Designing a minibinder for the KIN-14I calponin-homology domain

The target is the calponin-homology domain of kinesin-like protein KIN-14I from Arabidopsis thaliana.

Target sequence: ASRRYEAANWLRRMVGVVGAKDLPAEPTEEGLRLGLRSGIILCKVLNKVQPGAVSKVVESPCDAILVADGAPLSAFQYFENVRNFLVAIQEMGFPTFEASDLEQGGNASRVVNCVLAIKSYDE

Starting binder sequence: SREARMAAASIRVLAVVMTGGLSERELDEYIAESRRAFVEEFGEEYRELYRDFFRFARGVWRRANQ

The two are predicted to dock like this:
Amino acid sequence: ASRRYEAANWLRRMVGVVGAKDLPAEPTEEGLRLGLRSGIILCKVLNKVQPGAVSKVVESPCDAILVADGAPLSAFQYFENVRNFLVAIQEMGFPTFEASDLEQGGNASRVVNCVLAIKSYDE
Amino acid sequence: SREARMAAASIRVLAVVMTGGLSERELDEYIAESRRAFVEEFGEEYRELYRDFFRFARGVWRRANQ
Repeated sequence: ASRRYEAANWLRRMVGVVGAKDLPAEPTEEGLRLGLRSGIILCKVLNKVQPGAVSKVVESPCDAILVADGAPLSAFQYFENVRNFLVAIQEMGFPTFEASDLEQGGNASRVVNCVLAIKSYDE
Repeated sequence: SREARMAAASIRVLAVVMTGGLSERELDEYIAESRRAFVEEFGEEYRELYRDFFRFARGVWRRANQ
């Protein structure tokens, strides 16, 4: 929990109050996964640490457009953001996680390890 | 557009793996067939995206079927 809170607080400081509105300062594991699920905070933080690390970020995912099975387009846009983040951190040599770790039941500890490694690099 | 159709097909895959009650063998067959269909419809230029997406879909299936 202490490490999870450290990761969340750093992410919130890096993106600012508006950017971090979906990420509580003391999240549960599920709260962390949900707050990061869109990939937006992760991509923005990485671009602040290393400008240009992620060239495309969908910052306004579209929940209003429904695709064939009634699911919102944002579900794919979230995946795209997270994938692009993971590609970038792998190229930079940080510990990784899998995109499904941000989904229900995912490994929040892997996500925390990744974020704290990036924090350590940036400091 | 092609990107919109690809997104729709991808989301349909996620719905299937979350709700379809697939065994692991059925999942393997579904993914193999779906990857082939993606290449045929959307082309080779997105091959790495398909690989990453189907890896993600398998992870979603695993968590839904634990």

All structures here are modelled, so every effect on binding is a prediction, not a measurement.

Should changing the binder's Ile11 to Gly and Asp52 to Gln be avoided? In the starting design, our first baseline, Ile11 rests against target Val67, Ala71 and Phe76, and Asp52 forms a salt bridge with target Arg83. Yes, predicted binding drops, and the variant cannot be placed reliably on the target. Losing a hydrophobic side chain, a charge pair or both could be responsible.

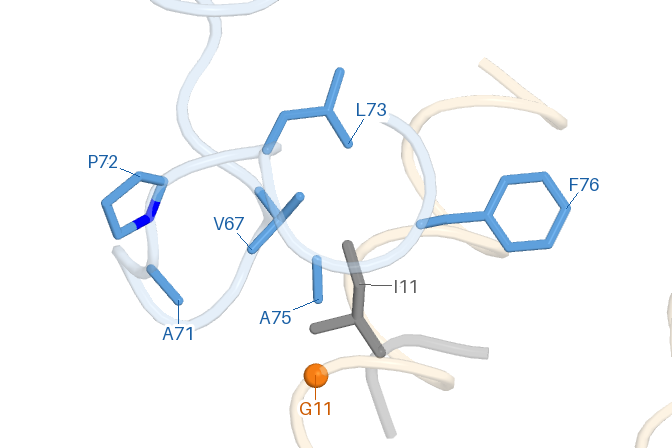
Ile11 to Gly, with the old side chain gray, the new residue orange and target residues, including Val67, Ala71 and Phe76, blue. Dashes in these pictures mark polar contacts in a single prediction; the text counts only contacts that most of the models share.

Would Ala8 to Trp, again with Asp52 to Gln, compromise the binder's hold? Ala8 touches target Val67, while Asp52 pairs with target Arg83. Yes, the hold is predicted to loosen, and no dependable arrangement emerges. Tryptophan may be too bulky here, but the missing charge could equally be the cause.

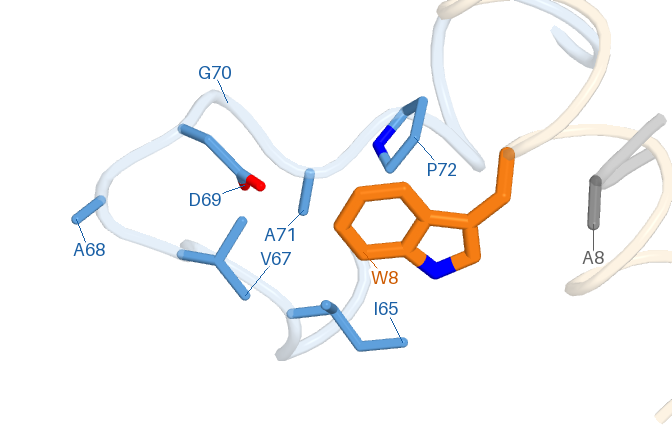
Ala8 to Trp beside target Ile65 and the stretch from Val67 to Pro72.

Is complex formation favoured or disfavoured by Ile11 to Val with Asp52 to Val, at the contacts with target Val67, Ala71, Phe76 and Arg83? It is predicted to be disfavoured, with the binding geometry again uncertain. All three variants remove Asp52, which suggests that its salt bridge matters, although none tests it alone.

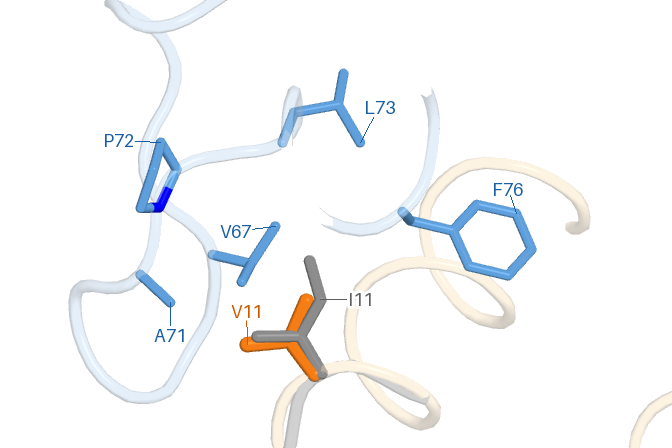
Ile11 to Val, overlaid on the baseline's pose, near target Val67, Ala71 and Phe76.

Does Arg55 to Asn, which replaces the salt-bridge partner of target Glu98, make a weaker binder? No, computed binding is about the same, and the baseline stays. Asn55 makes no lasting contact, but the binder's Arg62 now pairs with Glu98, perhaps compensating.

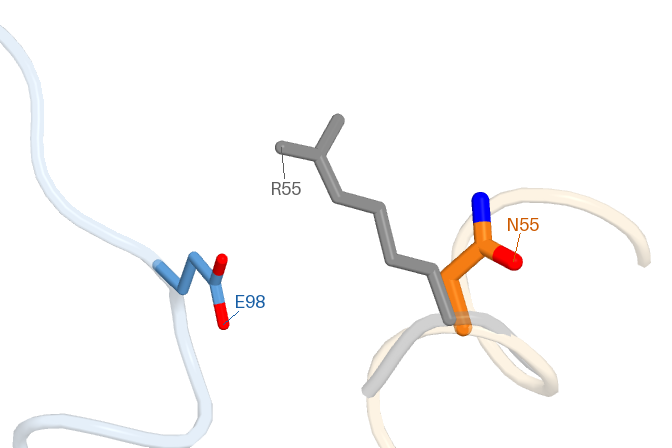
Arg55 to Asn near target Glu98.

Would Arg62 to Ala make the binder better, given that this arginine has no steady target partner in the baseline? Probably, yes: predicted binding improves, and the change is carried forward. Ala62 has no steady partner in this variant either, so the contacts do not explain the gain.

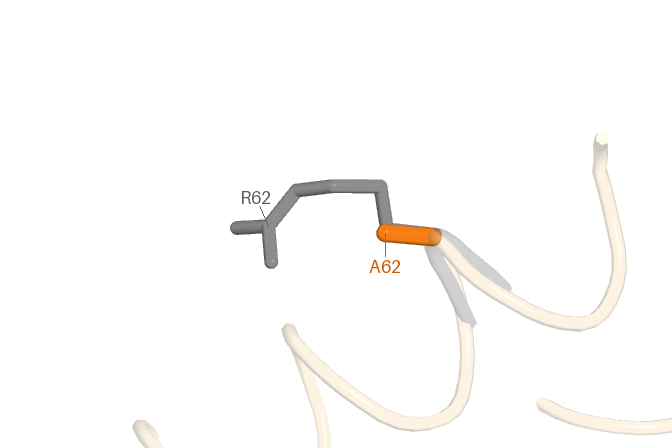
Arg62 to Ala, with no target residue near enough to draw.

Does a variant with Leu49 to Trp and Phe56 to Tyr gain or lose affinity? Leu49 lies against target Arg83, and Phe56 against target Phe79, Ala99, Ser100 and Glu103. It gains a great deal of predicted affinity and becomes the baseline. Trp49 keeps the Arg83 contact and also reaches target Phe76 and Phe79. Tyr56 meets target Ala75, Phe79, Ala99 and Glu103, and hydrogen-bonds to the Ala75 backbone. Broader aromatic packing or the new hydrogen bond could account for the gain; this variant cannot separate them.

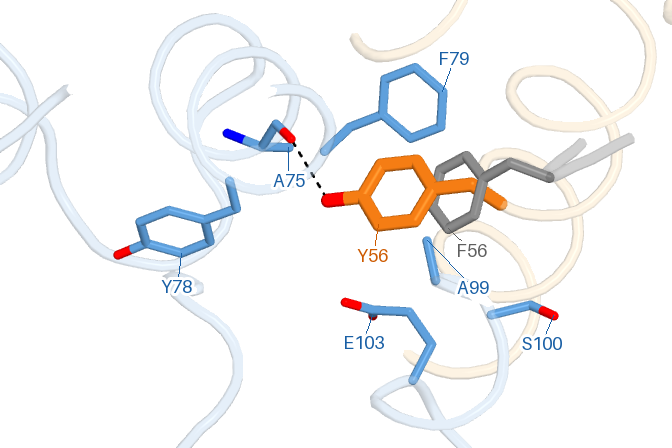
Phe56 to Tyr among target Ala75, Phe79, Ala99 and Glu103.

Should Phe53 to Ile with Arg55 to Ile be avoided? Both sit on the binder's third helix, where Phe53 touches target Phe79 and Arg55 pairs with target Glu98. Yes, predicted binding falls sharply, leaving no trustworthy model of the complex. Losing the aromatic ring may be costly, and so may losing Arg55 now that Arg62 is not there to stand in.

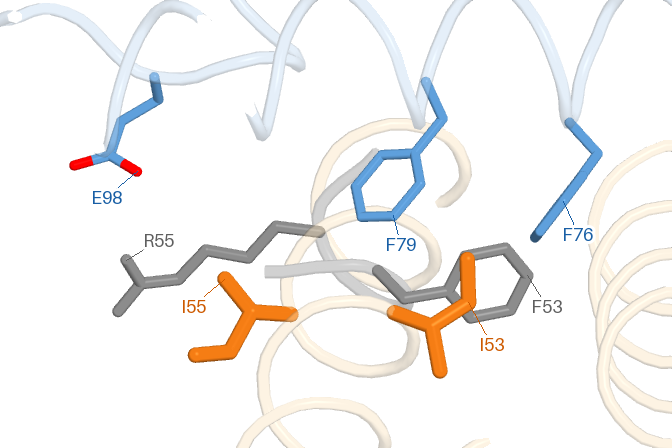
Phe53 to Ile and Arg55 to Ile with target Phe76, Phe79 and Glu98.

Would Met18 to Glu with Trp49 to Tyr compromise the hold? Met18 covers target Ala71 and Pro72, and Trp49 spans target Phe76, Phe79 and Arg83. Yes, the modelled hold is much weaker. Glu18 only grazes target Ala75, Tyr49 no longer reaches Phe76, and the binder's Ile11, Leu14 and Ala15 all lose Pro72. A charge beside a nonpolar patch and a smaller ring could each contribute.

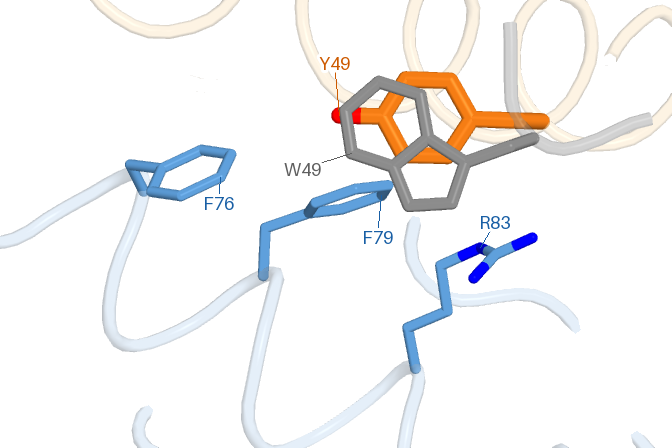
Trp49 to Tyr with target Phe76, Phe79 and Arg83.

Is complex formation favoured or disfavoured by Ala15 to Glu, where the binder's first helix meets target Pro72? Neither, by prediction, so Ala15 stays. Glu15 still touches the proline, possibly with its charged tip turned toward water.

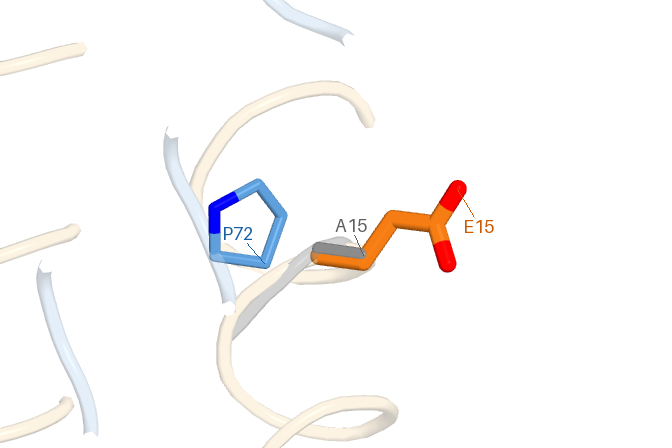
Ala15 to Glu beside target Pro72.

Does Ala7 to Lys, at a contact with target Phe76, make a weaker binder? No, expected binding is essentially unchanged, and the baseline is kept. Lys7 also lies against Phe76, and the hydrocarbon part of its side chain may do the alanine's job.

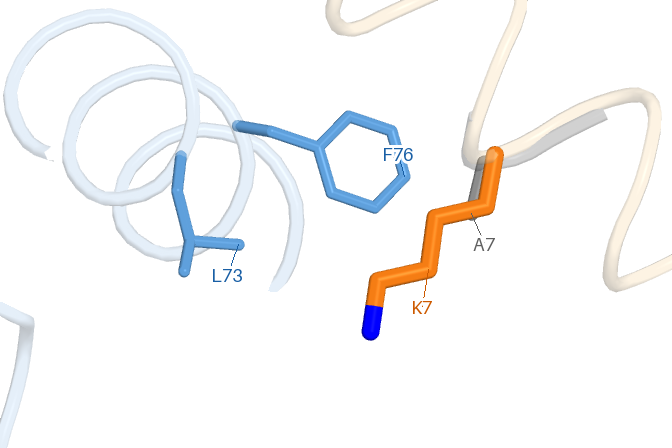
Ala7 to Lys near target Leu73 and Phe76.

Would Gly59 to Asn, where the glycine just brushes target Glu103 and Gln104, make the binder better? Probably not; it is predicted to be worse. Asn59 only skims target Ser100 and Glu103, while the binder's Tyr56 loses its packing against target Ala99, and its Arg63 against target Glu103. A side chain here may unsettle those neighbours.

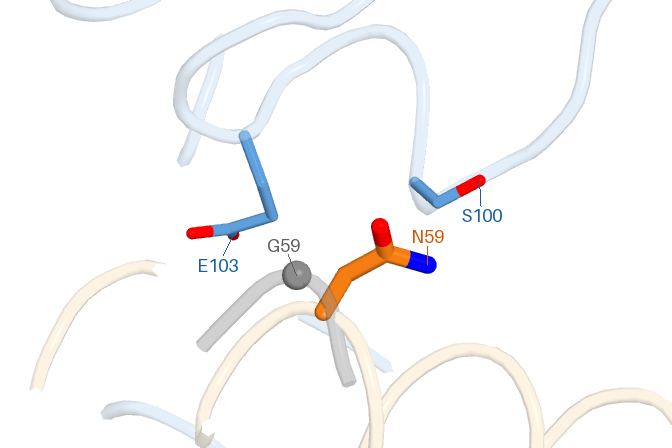
Gly59 to Asn near target Ser100 and Glu103.

Does a variant with Ser10 to Gln and Val39 to Glu gain or lose affinity? Ser10 touches target Phe76, while Val39, on the second helix, has no regular target contact. It loses much predicted affinity. Gln10 keeps Phe76 and Glu39 finds no partner, but three binder contacts disappear: Ile11 with target Leu73, Trp49 with target Phe76, and Asp52 with target Phe79. Asp52 also comes near the like-charged target Glu98. The longer glutamine may crowd the site, though an indirect effect of Glu39 cannot be excluded.

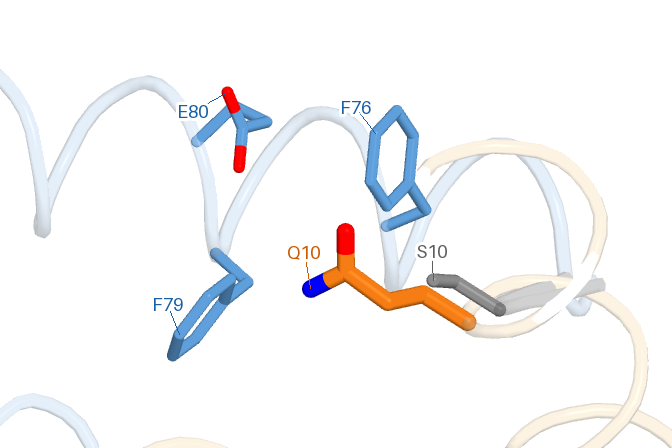
Ser10 to Gln with target Phe76, Phe79 and Glu80.

Should Tyr56 to Phe be avoided? The tyrosine contacts target Ala75, Phe79, Ala99 and Glu103 and hydrogen-bonds to the Ala75 backbone. Not necessarily; the change is computed to be neutral, and the baseline keeps Tyr56. Phe56 retains the packing without the hydrogen bond. That bond therefore seems dispensable, which points to Trp49 as the main source of the earlier large gain.

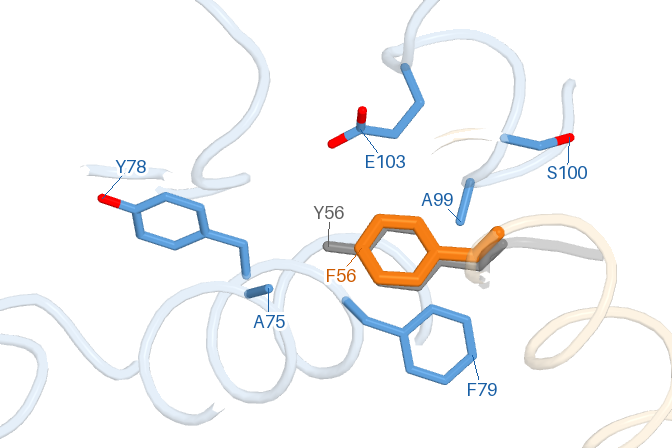
Tyr56 to Phe among target Ala75, Phe79, Ala99 and Glu103.

Would Arg63 to Val compromise the hold? Arg63 forms a salt bridge with target Glu103, hydrogen-bonds to the backbone of target Leu102, and lies against target Gln104 and the like-charged Arg37. Yes, the hold is expected to weaken. Val63 keeps only the Gln104 contact, suggesting that arginine's reach and polar bonds outweigh any repulsion from Arg37.

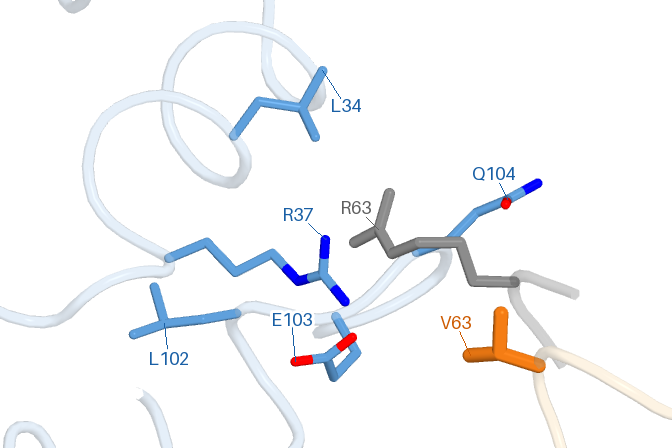
Arg63 to Val near target Arg37, Leu102, Glu103 and Gln104.

Is complex formation favoured or disfavoured by Tyr56 to Arg, which replaces the ring set among target Ala75, Phe79, Ala99 and Glu103? It is strongly disfavoured in the prediction, and the binder has no reliable placement. Since phenylalanine serves about as well as tyrosine, this site probably wants an aromatic ring rather than a flexible, charged chain, even with Glu103 nearby.

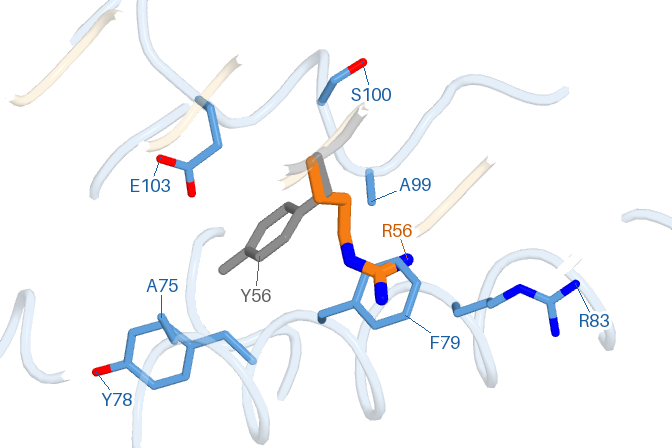
Tyr56 to Arg, overlaid on the baseline's pose, among target Ala75, Phe79, Ala99 and Glu103.

Does Arg63 to His, at the contacts with target Arg37, Leu102, Glu103 and Gln104, make a weaker binder? Yes, it is predicted to be weaker. His63 touches Gln104 and hydrogen-bonds to it, but loses the other partners. Like valine, it probably lacks the length and charge to engage Glu103.

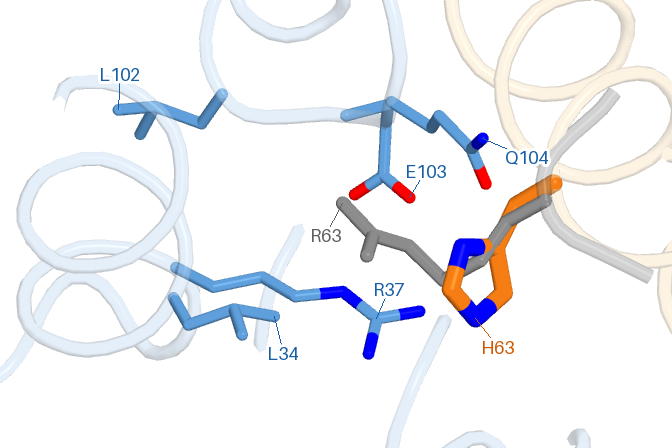
Arg63 to His near target Arg37, Leu102, Glu103 and Gln104.

The best design overall carries Leu49 to Trp, Phe56 to Tyr and Arg62 to Ala. Its interface is modelled with confidence, and it is predicted to bind far better than the start.

Final binder sequence: SREARMAAASIRVLAVVMTGGLSERELDEYIAESRRAFVEEFGEEYREWYRDFFRYARGVWARANQ

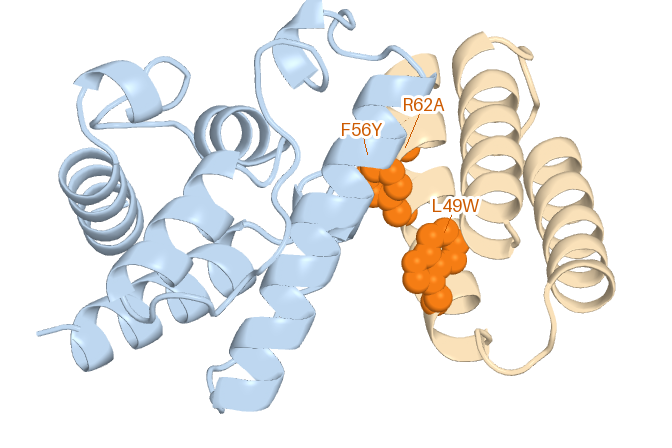
The final complex, with the target pale blue, the binder pale orange and the changed side chains Trp49, Tyr56 and Ala62 as orange spheres.

The predictions favour a binder whose third helix brings aromatic rings to target Phe76 and Phe79: tryptophan at 49, tyrosine or phenylalanine at 56, and probably phenylalanine at 53. On the first helix, they favour keeping Ser10 small and Ile11, Leu14 and Met18 hydrophobic against the target stretch from Ala71 to Phe76, although this rests on contacts and paired changes. Binder positions 7 and 15 tolerate lysine and glutamate, respectively, without gain.

Around that core, the predictions favour binder Arg63 reaching target Glu103 and Leu102, alanine over arginine at 62, and probably Asp52 facing target Arg83 and an arginine within reach of target Glu98. They argue against arginine at 56, asparagine in place of Gly59, shorter side chains at 63, and combinations that cost position 49 its contact with target Phe76.